# Editing a minibinder against an LprI-like protein

The target was a lysozyme inhibitor LprI-like N-terminal domain-containing protein from Acidobacteriota, possibly a single domain of it.

Target sequence: MKLAALFLILFATAAGSSLRQDTQKPDPCAKALSQADMNDCWGREYKAADATLNQVYRQLVSKLDDQEKAQLKEAESAWLKYRDANCEFVADQYKGGTMRPMAHAICLTDMTKNRTAELRIQIEERDR

Starting minibinder, 82 residues: DPELEDLIRRLRRFDIDDMDEVAEIIQRLSPASRRRLRRALDEIDPAKSRMPRRRRNFYRKLISANIRLIKHQIDQKEAEEQ

Folding the sequences together gives this model.
Amino acid sequence: MKLAALFLILFATAAGSSLRQDTQKPDPCAKALSQADMNDCWGREYKAADATLNQVYRQLVSKLDDQEKAQLKEAESAWLKYRDANCEFVADQYKGGTMRPMAHAICLTDMTKNRTAELRIQIEERDR
Amino acid sequence: DPELEDLIRRLRRFDIDDMDEVAEIIQRLSPASRRRLRRALDEIDPAKSRMPRRRRNFYRKLISANIRLIKHQIDQKEAEEQ
Repeated sequence: MKLAALFLILFATAAGSSLRQDTQKPDPCAKALSQADMNDCWGREYKAADATLNQVYRQLVSKLDDQEKAQLKEAESAWLKYRDANCEFVADQYKGGTMRPMAHAICLTDMTKNRTAELRIQIEERDR
Repeated sequence: DPELEDLIRRLRRFDIDDMDEVAEIIQRLSPASRRRLRRALDEIDPAKSRMPRRRRNFYRKLISANIRLIKHQIDQKEAEEQ
């Protein structure tokens, strides 16, 4: 009968919730011990995020017809200009100080990861 | 200590732009003021307190970086005094 199904449902909800909360906030720059090391670490995080965006962008392009490619290229060009301008504005809260490169790289990393997630959704929709 | 209270105020407002300036301030703090600063850092720490929702991702990373660097500088000063 269905006793195993009821047990599995109760087990999965309790265990899954508790474990995920503790492991979802890694700080990739937790080992940096100077402002210079923080700037370098967040710079590397941005470069990695940017490389991933470019990879996902090319993957999406490979699934598009010519009209869709042109629309995506226009959207991405506008988004890149917005990202760069926005992060200059955000980083200038700290202009003149040694924190500016870190603030700039964090802004770029966050915006770039969010855009990558948006493009992945488009890929998923086209794979269905 | 007015220098300490100004530092804590600027930290809460995301108004720190130069960690070398902060390091110099820490060098001048008494042991009691450094303990006060550690307590203030714990109150501000996003991992130990609730921050307002939504607009936090950038500022959470920024303040976490500041807290790590400041705690390291306090540790270094305490080691020098030992």

The site on the target combined a largely hydrophobic helical surface, including M38, W42, V90, Y94, M99, M102 and I106, with loops around D27 to S34 and G96 to T98. The binder met it with helix 4 and the loop leading into helix 2.

All structures and outcomes here were predicted computationally, and none was verified by measurement. Each variant was made from the best design so far, called the reference, and compared with it.

## L69Q/H72R

In helix 4 of the starting binder, L69 lay against target L33, S34, Q35 and M38, and H72 against target L33. The thing to know about L69Q/H72R is that it greatly weakened the predicted interaction. The variant could not be placed reliably and was dropped. A polar glutamine may have suited that patch less than leucine, though the edits were not separated.

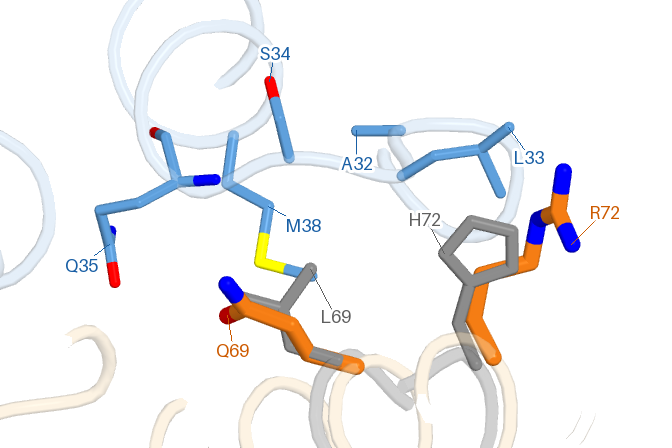
L69Q/H72R near target L33, Q35 and M38, with old side chains gray, new ones orange and target residues blue. Here and below, any dashes link polar atoms that lie close in one sampled model; the description keeps to bonds found in a majority of the models.

## M19I

Binder M19, in helix 2, rested on target Q35 and M99. Here's what M19I did to this binder: it sharply lowered predicted affinity. No dependable bound structure emerged, and methionine stayed. Isoleucine is also hydrophobic, but its shorter, branched side chain probably could not follow the same path.

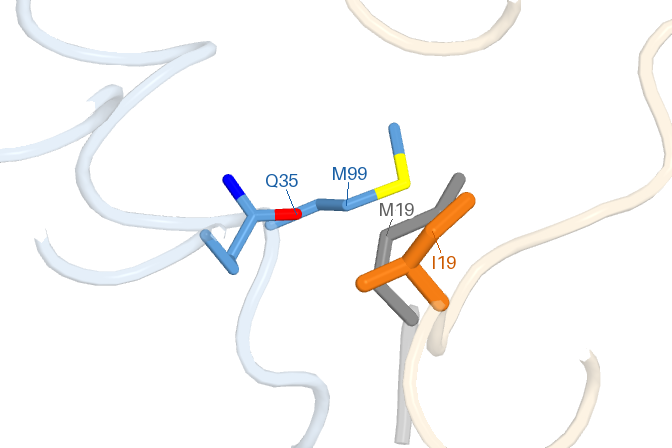
M19I beside target Q35 and M99.

## I26V/R68Q

Binder I26, in helix 2, had no consistent target contact. R68, in helix 4, formed a salt bridge with target D27 and touched target A30 and M38. When I26V/R68Q was assessed, it outperformed the reference in predicted binding and became the new reference.

Q68 still touched target A30 and hydrogen-bonded to the backbone of target C29, A30 and A32, while binder F14 lost its backbone hydrogen bond to target Y94. An amide can both donate and accept hydrogen bonds, which plausibly suited the exposed loop backbone, but this pair alone could not assign the credit.

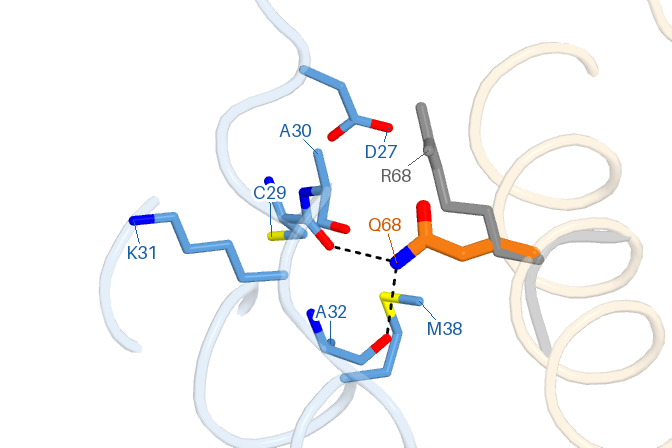
R68Q with target D27, C29, A30, A32 and M38.

## D20Y/L62Y

Binder D20, in helix 2, grazed target T98, while L62, in helix 4, sat against target Y94 and M99. Of the reference and the D20Y/L62Y variant, the better predicted binder was the reference, by far. The variant had no trustworthy placement. A rigid ring at 62 may have crowded the interface, although D20Y could also have contributed.

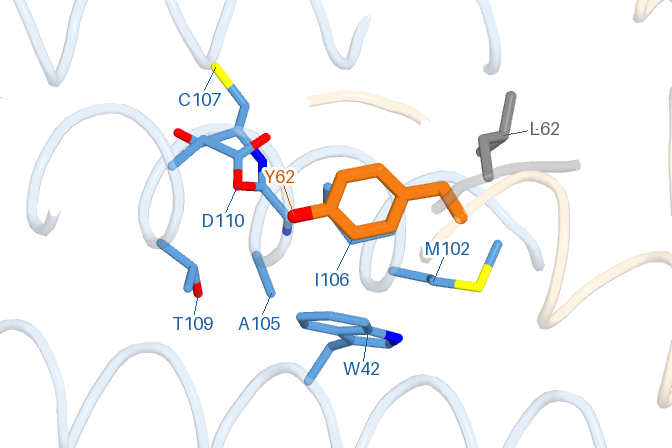
L62Y overlaid on the earlier design's pose, near target W42, M102, I106 and D110.

## F14M/H72N

F14, in the binder loop, only brushed target Y94, and binder H72 leaned on target L33. Predicted binding under F14M/H72N was severely impaired, and neither edit was kept.

M14 still brushed target Y94, and N72 hydrogen-bonded to the backbone of target A30 and A32. Other contacts appeared, but binder I16, D17 and K61 lost their packing against target M99, Y94 and W42, respectively. Those losses may have outweighed the new hydrogen bonds.

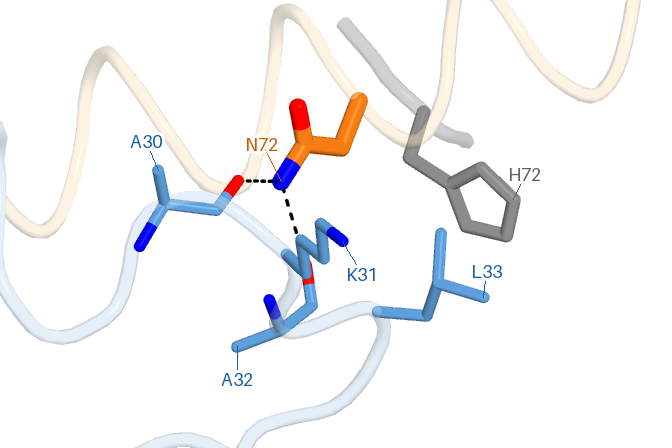
H72N beside target A30, K31, A32 and L33.

## A65Y/N66S

In binder helix 4, A65 contacted target M38 and M102, and N66 contacted target M99. The A65Y/N66S variant showed essentially unchanged predicted binding, so the reference stood.

Y65 kept alanine's partners, added packing with target D27, W42 and I106, and hydrogen-bonded to the first two. S66 scarcely reached target M99, binder I16 lost that same partner, and binder Q68 lost its bond to target C29. A large ring could apparently fit at 65 in this pairing, with gains and losses perhaps cancelling.

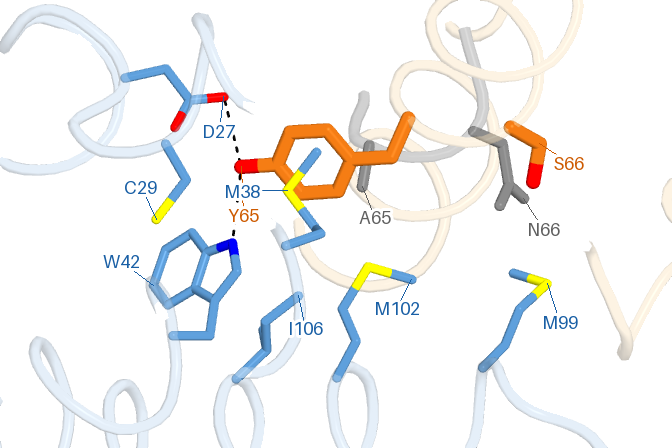
A65Y/N66S among target D27, M38, W42, M99, M102 and I106.

## F14I

Binder F14 made only glancing contact with target Y94. The thing to know about F14I is that it strengthened the modelled interaction, and it was carried forward.

I14 itself had no persistent target contact. Elsewhere, binder D18, R55 and L62 gained packing against target G97, V90 and M102, respectively, while binder Y59 lost its hydrogen bond to target Q93. The benefit was probably indirect, perhaps because a side chain branched next to the backbone favored a useful loop shape.

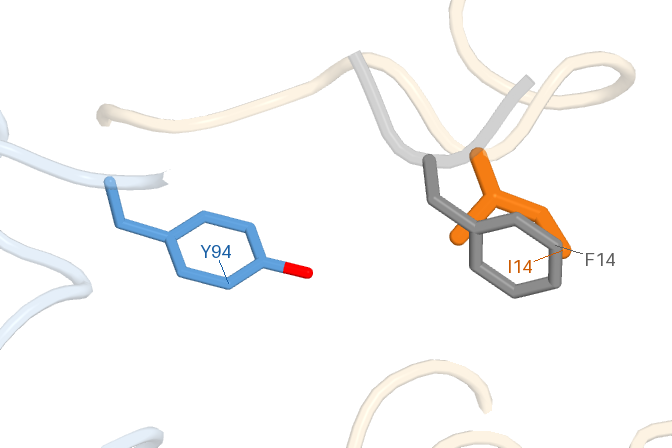
F14I with target Y94.

## M19L

Binder M19 touched target Q35 and M99, and its backbone hydrogen-bonded to target T98. Here's what M19L did: it lowered predicted affinity, and it was discarded. L19 retained only the contact with target M99, and neighboring binder D18 lost target G97. Leucine likely lacked the reach to span both packing partners.

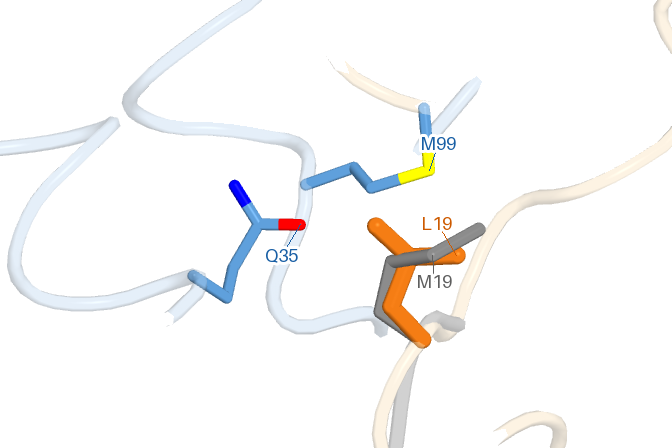
M19L near target Q35 and M99, with the old binder overlaid on the new pose.

## F58Y/L62R

In binder helix 4, F58 nestled among target V90, A103, I106 and C107, and L62 met target Y94, M99 and M102. On assessment, F58Y/L62R fell far below the reference in predicted binding. It yielded no reliable complex and was dropped. Burying a hydroxyl and a charge on this hydrophobic surface was probably costly, though their shares were unknown.

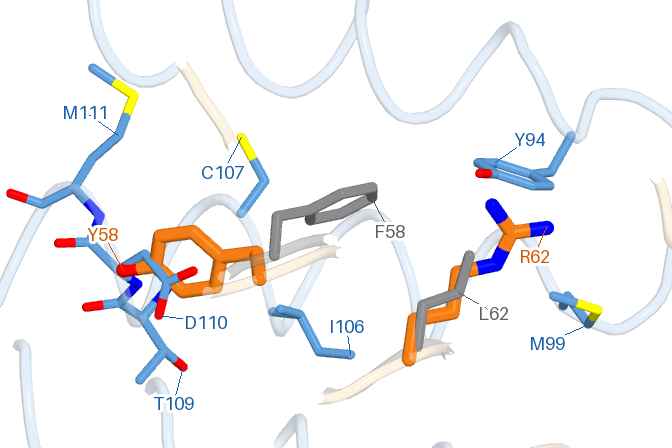
F58Y/L62R overlaid on the earlier design's pose, near target Y94, M99, I106, C107 and D110.

## A65K

Binder A65 set its methyl group against target M38 and M102. Between the reference and the A65K variant, the reference was predicted to bind much better.

K65 kept both contacts, reached target W42 and formed a salt bridge with target D27. However, binder D18 lost packing with target G97 and T98, and binder R55 with target V90. The salt bridge may not have repaid those losses and the cost of placing a charge among hydrophobic residues.

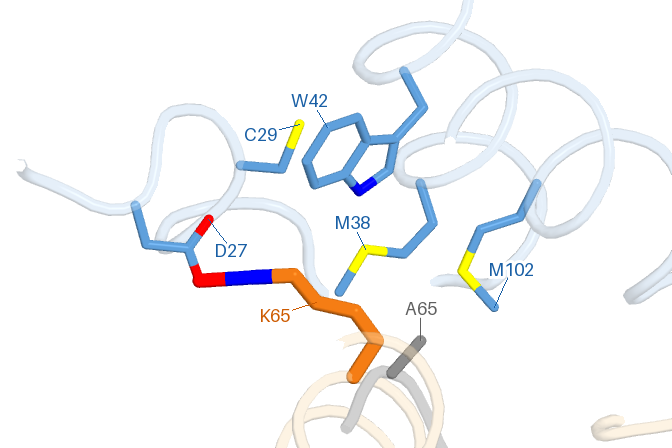
A65K among target D27, M38, W42 and M102.

## M19A/Q68M

Binder M19 spanned target Q35 and M99, while Q68 hydrogen-bonded to the backbone of target C29, A30 and A32. Computed binding under M19A/Q68M was greatly impaired, and the reference was retained.

A19 kept target Q35 and the backbone bond to target T98, but both it and binder I16 lost target M99. M68 touched target A30 and M38 without hydrogen bonds. Either the reduced packing or the missing amide could have explained the decline.

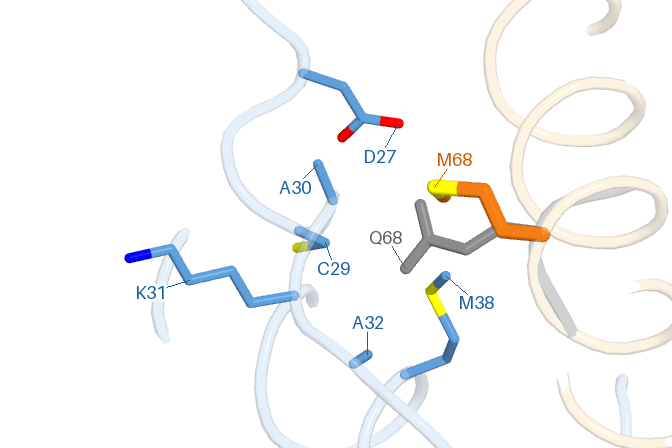
Q68M with target C29, A30, A32 and M38.

## Q68R

This edit restored the starting arginine in place of binder Q68, which bonded to the backbone of target C29, A30 and A32. The Q68R variant showed poorer predicted binding, so glutamine stayed.

R68 regained the salt bridge with target D27, but of the backbone bonds only that to target A30 remained. This reversal isolated position 68 and suggested that matching the loop backbone was worth more than pairing charges.

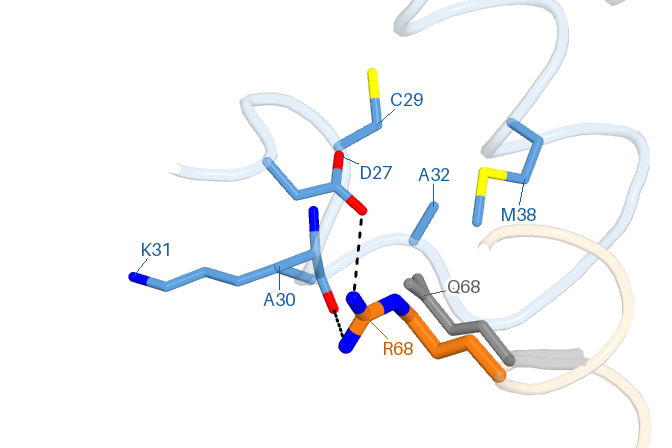
Q68R beside target D27, C29, A30 and A32.

## R55M

Binder R55, in helix 4, lay against target V90. The thing to know about R55M is that it was predicted to weaken the interaction greatly. The variant had no convincing bound arrangement and was set aside. The contacts did not explain this, since methionine should also be able to pack against valine.

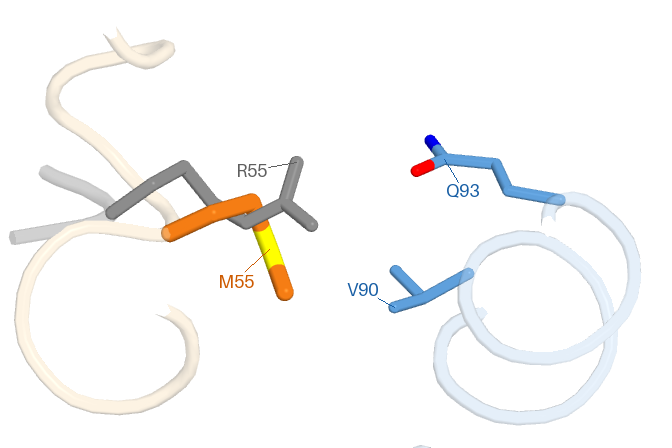
R55M overlaid on the earlier design's pose, near target V90 and Q93.

## A65F/Q68W

Binder A65 faced target M38 and M102, and Q68 held the target loop around A30. Here's what A65F/Q68W did to this binder: it cut expected affinity steeply. Its position on the target was uncertain, and it was dropped. Tyrosine had been tolerated at 65 alongside N66S, so size there seemed an incomplete explanation. Losing the amide at 68, or placing two rings a helical turn apart, may have mattered more.

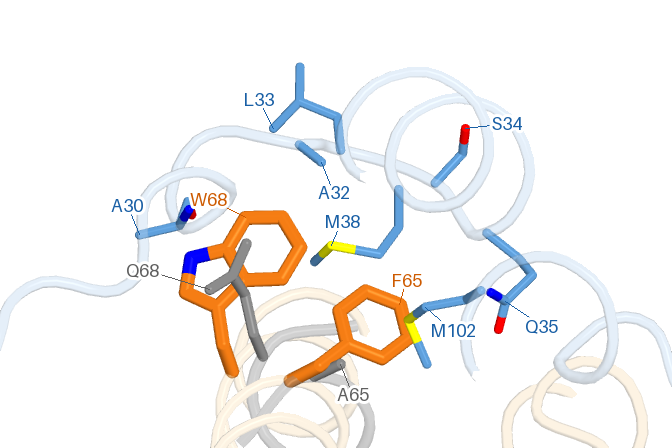
A65F/Q68W near target A30, L33, Q35, M38 and M102.

## D17T/L62M

D17, in the binder loop, touched target Y94 and made backbone-to-backbone hydrogen bonds with target T98 and M99. Binder L62 contacted target Y94, M99 and M102. When assessed, D17T/L62M outperformed the reference in modelled binding and replaced it.

T17 preserved aspartate's contacts, while M62 exchanged target M99 for A103. Binder F58 gained target Y94, and binder Y59 recovered its hydrogen bond to target Q93. Flexible, nonpolar methionine may have fitted this surface better, or threonine may have steadied the loop; neither edit was tested alone.

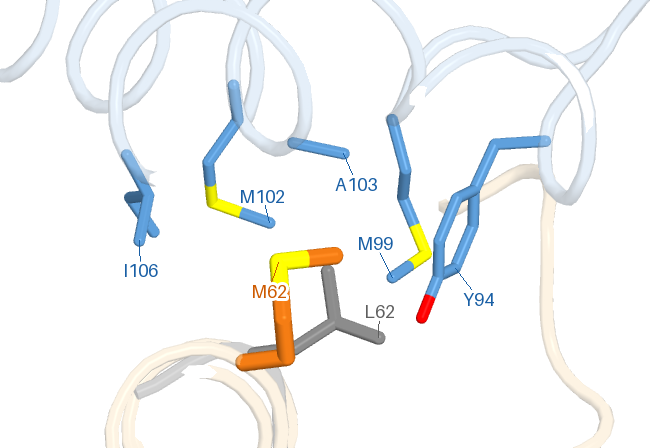
L62M among target Y94, M99, M102, A103 and I106.

## I14L/R56Y

Neither binder I14, in the loop, nor R56, in helix 4, held a lasting target contact. Of the reference and the I14L/R56Y variant, the reference was by far the better predicted binder. The new side chains also lacked regular contact, so the interface offered no explanation. A change in the binder's own shape was possible.

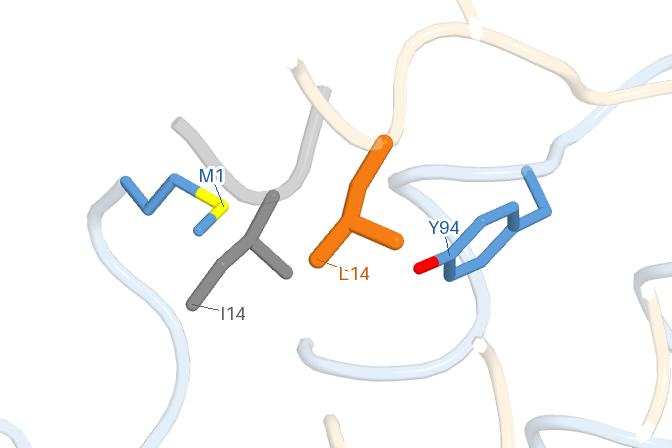
I14L with target M1 and Y94.

## I14L/I44L

Binder I14 and I44 both sat in loops without consistently meeting the target. Predicted binding under I14L/I44L was heavily impaired, and both isoleucines stayed. L14 skimmed target Y94, and L44 made no regular contact. Two poor variants sharing I14L suggested that the branching at 14 mattered, although each carried a second edit.

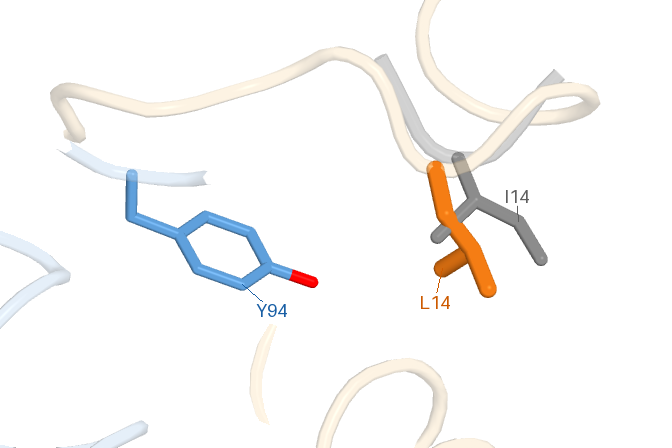
I14L beside target Y94.

## M51L/E78D

Binder M51, in a loop, and E78, in helix 4, had no sustained target contacts. The M51L/E78D variant showed about the same predicted binding and was not adopted. Neither replacement engaged the target, and these conservative changes probably disturbed little.

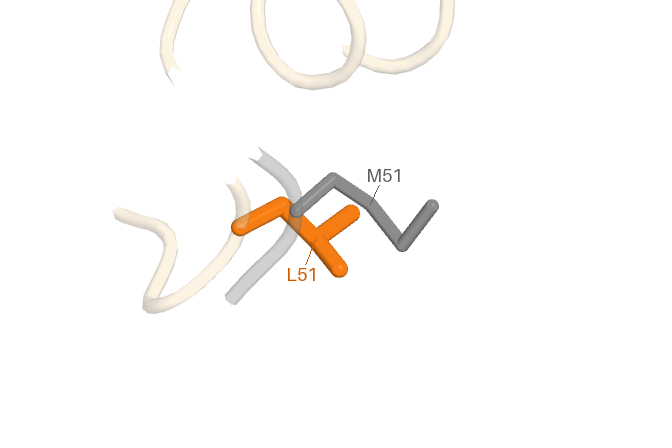
M51L, with no target residue close enough to draw.

## The final design and what the target favors

The best design overall was I26V/R68Q/F14I/D17T/L62M. It was predicted to bind far better than the start, with a confidently modelled interface.

Final sequence: DPELEDLIRRLRRIDITDMDEVAEIVQRLSPASRRRLRRALDEIDPAKSRMPRRRRNFYRKMISANIQLIKHQIDQKEAEEQ

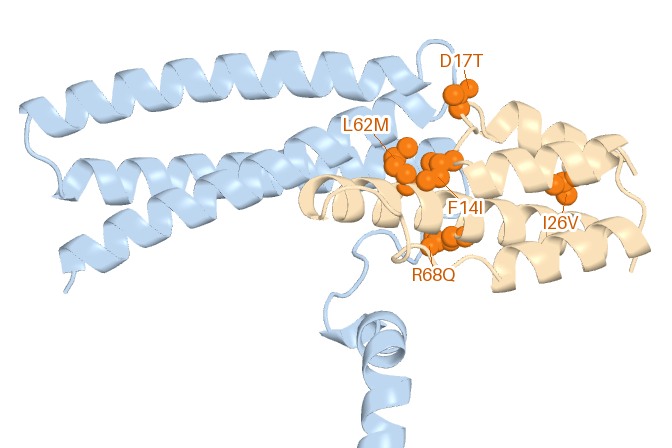
The final complex, with the target pale blue, the binder pale orange and side chains that differ from the start as orange spheres.

The predictions favored a nonpolar face on binder helix 4: F58 and M62 over target V90, Y94, M102, A103 and I106, and A65 and L69 around target M38. Binder Y59 and K61 added polar links to target Q93 and D110, though neither was edited. At binder position 68, a glutamine bonded to the target's loop backbone was preferred to a salt-bridging arginine.

Binder residues 16 to 20 formed the other anchor, holding target T98 and M99 through packing and backbone hydrogen bonds. Here the predictions favored long, unbranched methionine at 19, with isoleucine nearby at 14 despite its lack of steady contact.

They disfavored branched replacements at binder position 19, lysine at 65 and methionine in place of R55. Paired edits also cautioned, less conclusively, against more polar side chains at 58, 62 and 69, hydrophobic ones at 68, replacing H72, and leucine at 14. Added contacts alone did not ensure better predicted binding, particularly when the anchor at 16 to 20 lost packing.